# Binder design against a MORN repeat-containing protein from Marseilleviridae

Target sequence: METFLSNKEILPFLLTTDVEVREEEIKREIPSKVQAFWSREPVDVLLLYKRKSTFSFRKGTNIKHGPFSSVIEHGRKRGNGPEIYNKLTRVRGRYVDGKLEGEKEETFYFLKRGEEFVLCGTTTTTYKRGVKHGMQTVKNSEDRVVTRLYQNGEKDKETQQ

Starting minibinder sequence: MILTKKELKEFAKELAKDKDIEKRPPIKVTVKNDDGTTTKGYVIVDYDPDSKVGLIFFVDEKGDFTFLEMVDLD

Here is the predicted structure of the unmutated complex.
């Protein structure tokens, strides 16, 4: 699955600012214990994390500026067994001079039977100068919505619809 | 416990209200299907500490997952 910024997302920055787009890939393995359906006790696994991102930068710098998107795959490996990736998260947002700004959207999927992804839900969080500030909505696949309000990084209210 | 598919979904919604949901062991459940057959399995929570989101599934004895609910634990 590829991470691309659409023309609608990037073109305004290219026309009005000196912005360049770069791709990044990160892989991590984390020793952990997870609950399995065949065991009362947590079992030892390696948690697998793979992120492919497209970021916008001020040209000639390492300062993130403009839209970004990421695809994150989560998986597990037990012992010397196969790597199994069964969750996918899509992230879209934007930076202004190195800090998150505006809405950041995260969409969570689960891989069902082979390679069919099932939508689990979406979280939209509002940022101002790198901190949560404004509305956050959490929407599951059945369109039930929980709304929270953040002020300068602190949770204020939660409303369920 | 024995639940219909509708009751299983409602059980997951109630389970999602538990502040310690990520620490719960698997919960043994038997699902009564519309055709009168039953399916044995477990309700589990798959928690991601980075996103702080928990996904609640029913997993049958064949290893087939059915998504039930998402909870944000942030």

All structures and binding effects described here are computed predictions, and none has been measured.

Trial 1. The binding outlook for P26V with M70E is likely strongly negative. In the starting binder, loop residue Pro26 rests on target Gln35, and Met70 in strand 4 covers target Phe108 and Gly121. The variant cannot be placed reliably. A charge on this nonpolar patch may be costly, but the two swaps cannot be separated.

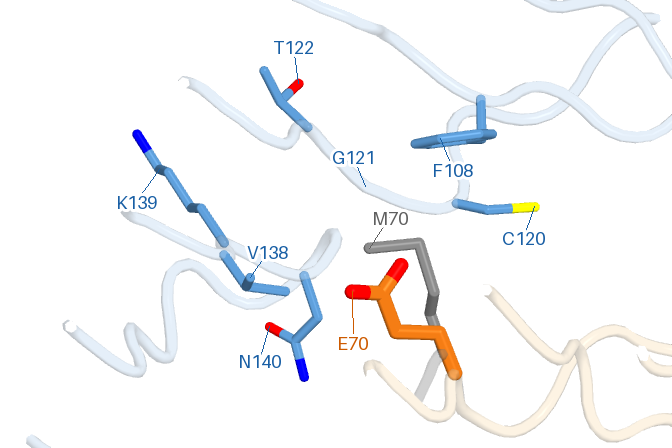
M70E laid onto the earlier pose near target Phe108, Cys120 and Gly121, with the old side chain gray, the new one orange and target residues blue. Dashes in these pictures mark polar contacts in a single prediction; the text goes by what most predictions agree on, which may be fewer bonds.

Trial 2. Swapping in S51K is predicted to leave a weaker binder. The small loop residue Ser51 sits against target Phe108, and with lysine there is no dependable pose. A long, charged side chain probably fits poorly beside that ring.

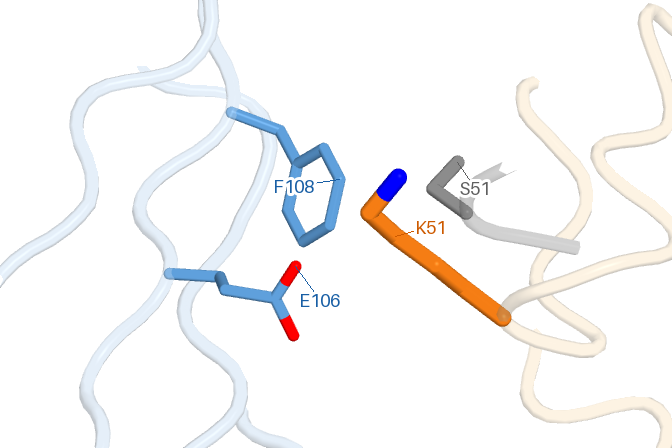
S51K beside target Glu106 and Phe108.

Trial 3. For Y42Q, the predicted verdict is an improved binder. Tyr42 in strand 2 lies against target Phe37, and Gln42 does the same. The contact evidently needs no second aromatic ring, though that does not explain the gain. Y42Q joins the parent sequence, the best design so far and the basis for the next trial.

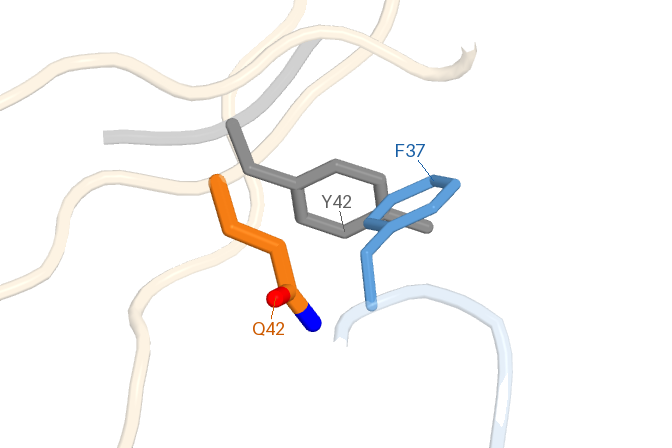
Y42Q beside target Phe37.

Trial 4. The binding outlook for K62D is likely negative. The binder's loop residue Lys62 has no lasting target contact, while Asp62 makes a backbone hydrogen bond with target Arg113. The added bond does not account for the decline, and the swap is dropped.

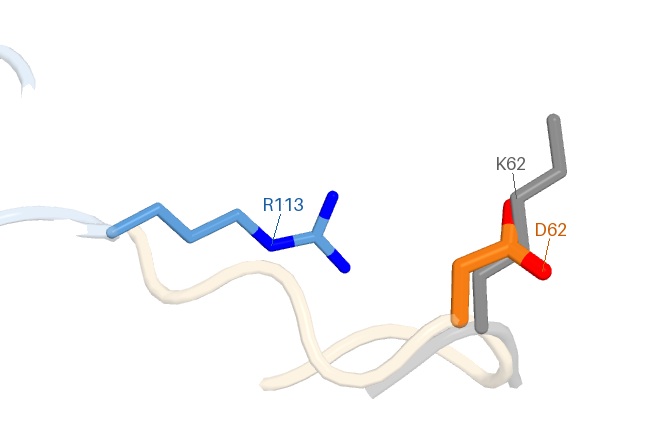
K62D near target Arg113.

Trial 5. Swapping in Q42L and M70Q is expected to weaken binding greatly. In the parent sequence, Gln42 meets target Phe37 and Met70 covers target Phe108, Cys120 and Gly121; the variant has no trustworthy placement. Both polar replacements of Met70 fare badly, suggesting a need for a hydrophobic side chain, although each comes with a second swap.

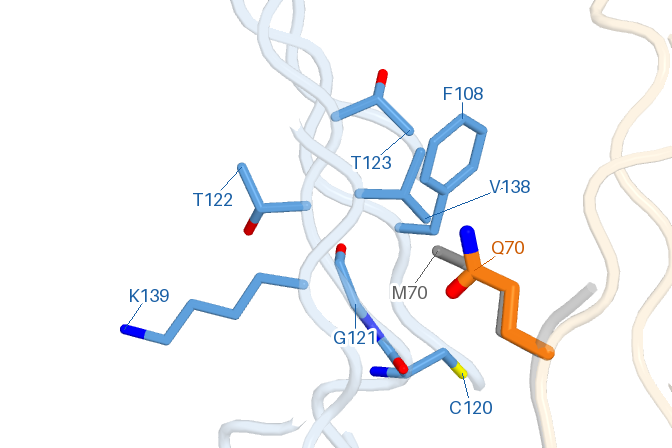
M70Q laid onto the earlier pose near target Phe108, Cys120 and Gly121.

Trial 6. For E61Q, the computed verdict is an equivalent binder. Loop residue Glu61 leans on target Phe37, whereas Gln61 has no persistent partner. That contact seems to contribute little, and the parent sequence keeps Glu61.

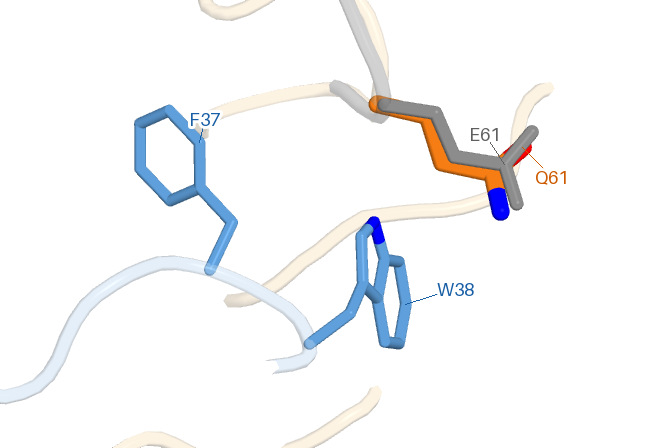
E61Q near target Phe37 and Trp38.

Trial 7. The predicted binding outlook for L55V is strongly negative. Leu55 in strand 3 touches target Cys120, and the valine variant finds no reliable pose. Valine is also hydrophobic, but it is shorter and branches closer to the backbone, so reach and shape probably matter here.

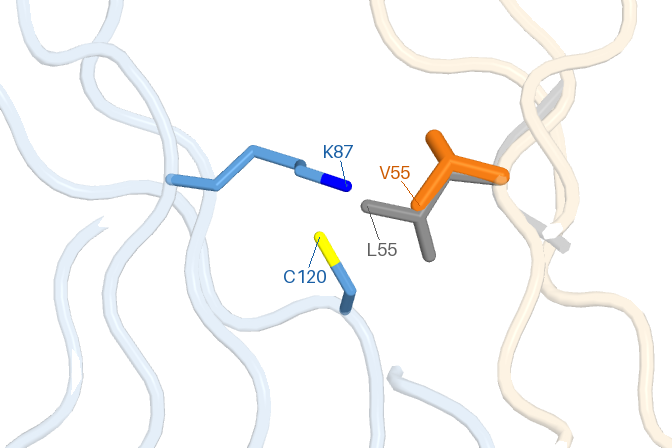
L55V laid onto the earlier pose near target Lys87 and Cys120.

Trial 8. Swapping in D20N and G63D is predicted to give a stronger binder. Neither Asp20 nor Asn20, in a binder loop, holds a contact with the target. In strand 4, Gly63 also has no steady partner, but Asp63 forms a salt bridge with target Arg78. This charge pair is a plausible explanation, though neither swap is tested alone. Both enter the parent sequence.

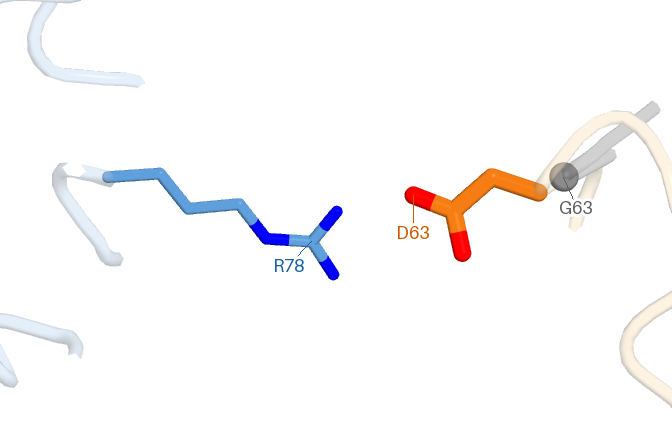
G63D beside target Arg78.

Trial 9. For D74W, the modelled verdict is an impaired binder. Asp74, the binder's last residue, makes a salt bridge with target Lys132 and a hydrogen bond to target Tyr150. Trp74 gives up both to lie against target Gln136 and Arg148, keeping the backbone hydrogen bond to target Lys155. Elsewhere, binder Phe67 and Met70 gain packing, but Lys9 loses its salt bridge to target Glu142 and Asp72 its backbone bond to target Arg148. The extra packing apparently does not repay the lost polar contacts.

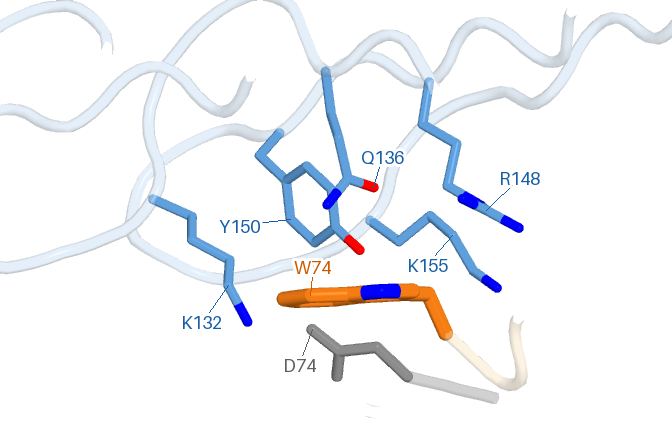
D74W among target Lys132, Gln136, Arg148, Tyr150 and Lys155.

Trial 10. The binding outlook for D48S with F67V is likely very poor. Asp48 in strand 2 only grazes target His74, while Phe67 in strand 4 covers target Val118 and Cys120. No convincing pose emerges for the variant. Removing a large ring from this hydrophobic patch could explain the loss, but D48S may also contribute.

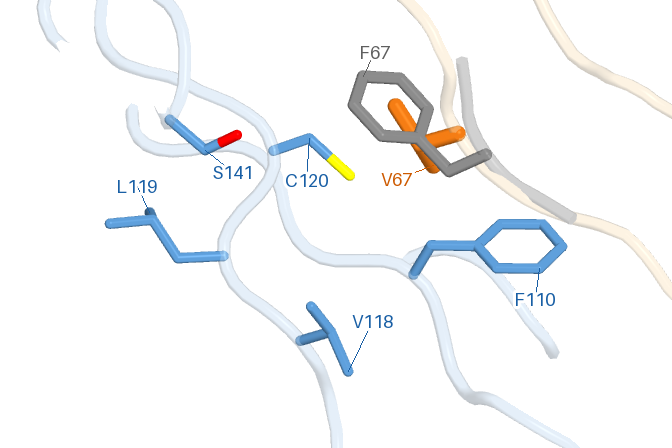
F67V near target Phe110, Val118 and Cys120.

Trial 11. Swapping in K40L is expected to leave binding about as it is. Lys40 in strand 2 has no consistent target contact, and Leu40 merely brushes target Phe37, probably too lightly to matter. The swap is not kept.

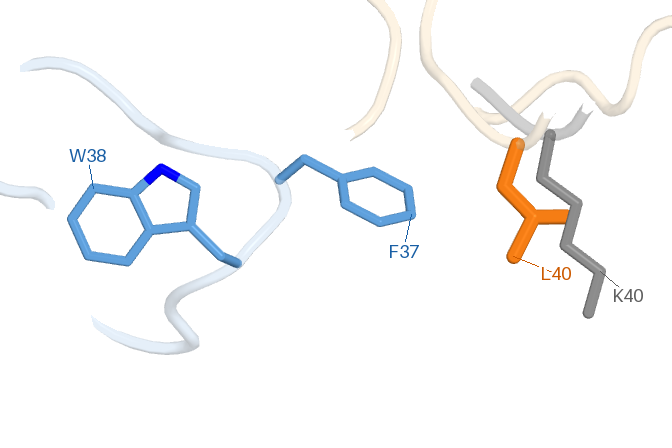
K40L near target Phe37 and Trp38.

Trial 12. For D64W with D74E, the predicted verdict is a severely impaired binder. Asp64 in strand 4 forms a salt bridge with target Arg113, whereas Trp64 only rests against it. Glu74 keeps the charge of Asp74 but loses its bonds to target Lys132, Tyr150 and Lys155, leaving glancing contacts. New contacts appear elsewhere, including a salt bridge from binder Asp63 to target Arg76, while Phe67 leaves target Val118 and Asp72 loses its backbone bond to target Arg148. The longer glutamate may misplace its carboxylate, but either swap could drive the decline.

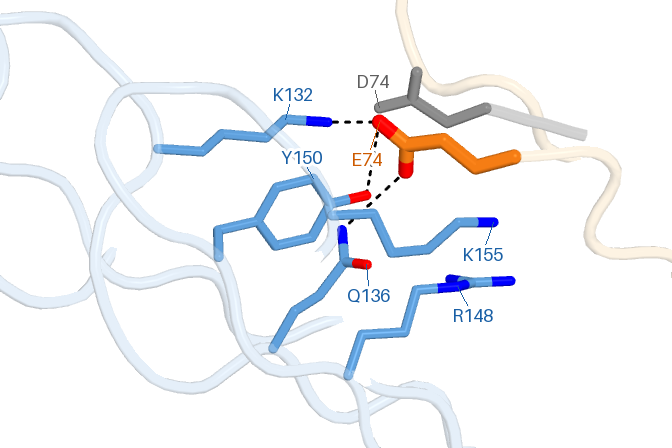
D74E near target Lys132, Arg148, Tyr150 and Lys155.

Trial 13. The binding outlook for D72Y is likely positive. Asp72 in strand 4 lies against target Val138 and Arg148, making both a salt bridge and a backbone hydrogen bond with the arginine. Tyr72 loses only the salt bridge, and it adds packing on target Gln136 and hydrogen bonds to target Lys132 and Gln136. A ring with a polar tip seems to suit this mixed surface. D72Y joins the parent sequence.

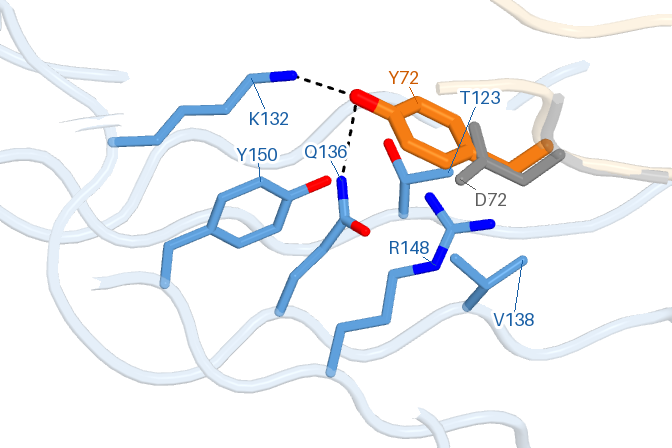
D72Y among target Lys132, Gln136, Val138 and Arg148.

Trial 14. Swapping K62D into the current parent sequence is predicted to give a roughly equal binder. Neither Lys62 nor Asp62 engages the target steadily this time. Binder Asp64 gains packing on target Arg113, and Pro26 loses its contact with target Gln35. The same swap is unfavorable in trial 4, so its effect may depend on the surrounding sequence. Lys62 stays.

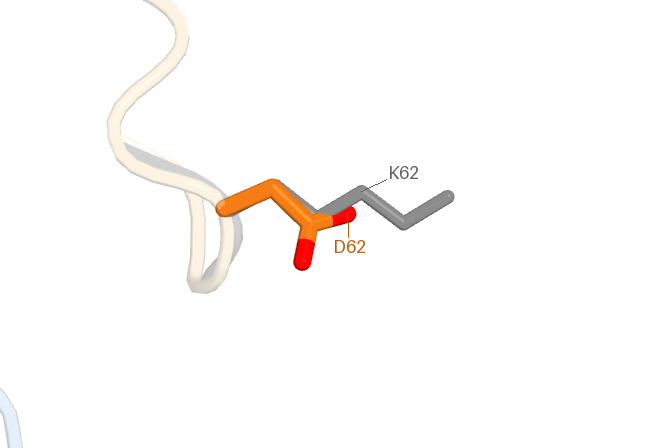
K62D, with no target residue near enough to be drawn.

Trial 15. For E61I with F65Y, the computed verdict is an equivalent binder. Ile61 touches target Phe37, as Glu61 does. In strand 4, Tyr65 keeps the contact that Phe65 makes with target Phe110 but lacks its backbone hydrogen bond to target Lys112. The preserved packing may be why little changes, and neither swap is kept.

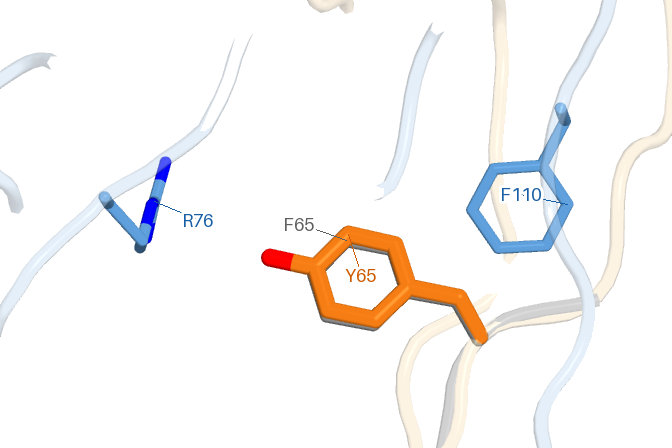
F65Y near target Arg76 and Phe110.

Trial 16. The binding outlook for F67Y with E69F is likely neutral. Like Phe67, Tyr67 covers target Val118 and Cys120, and it adds a hydrogen bond to that cysteine's backbone. Further along strand 4, Glu69 has a hydrogen bond to target Asn140 and a salt bridge with target Arg144, while Phe69 only lies against the asparagine. Gains and losses may cancel, or both may be small. The parent sequence is unchanged.

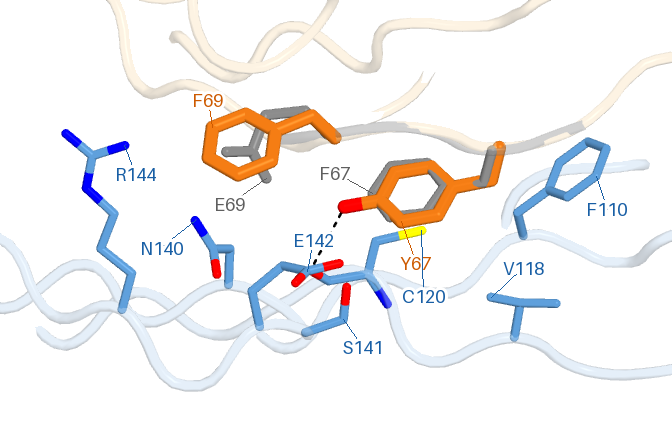
F67Y and E69F near target Val118, Cys120, Asn140 and Arg144.

The best design comes from trial 13. It carries D20N, Y42Q, G63D and D72Y, and it is predicted to bind far better than the starting binder, with a confidently modelled interface.

Final sequence: MILTKKELKEFAKELAKDKNIEKRPPIKVTVKNDDGTTTKGQVIVDYDPDSKVGLIFFVDEKDDFTFLEMVYLD

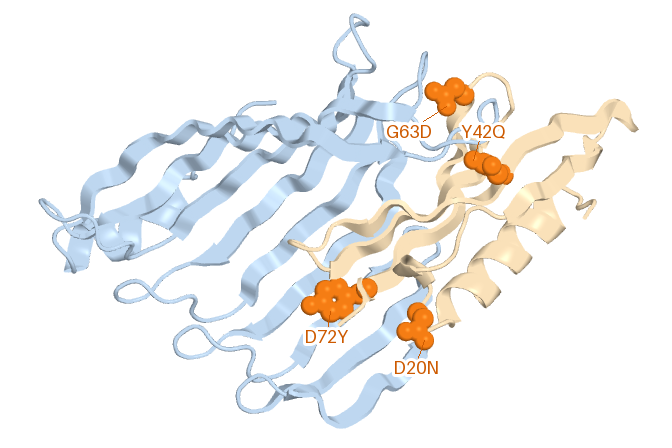
The final complex, with the target pale blue, the binder pale orange and the side chains changed by D20N, Y42Q, G63D and D72Y as orange spheres.

The predictions favor a binder whose strands 3 and 4 lay sizeable hydrophobic side chains across target Phe108, Phe110, Val118 and Cys120. In the binder, that means leucine at 55, aromatic rings at 57, 65 and 67, and methionine at 70. Of these, only Leu55 is tested alone, and Phe57 is never varied. Tyrosine appears tolerable at 65 and 67 within paired swaps.

Around this core, the predictions favor well-placed polar groups. Binder Asp63 pairs with target Arg78, Asp64 with target Lys112 or Arg113, and Asp74 with target Lys132. Acid is not always preferred near basic residues, since tyrosine, which both packs and hydrogen bonds, outdoes aspartate at binder position 72. At position 42, facing target Phe37, glutamine is favored over tyrosine.

The predictions argue against shortening binder Leu55, putting lysine at 51 or putting tryptophan at 74. Paired swaps also caution against a polar residue at 70, a small one at 67, and replacing Asp64 and Asp74 together. The swaps tried at binder positions 40, 61 and 62 bring no predicted gain.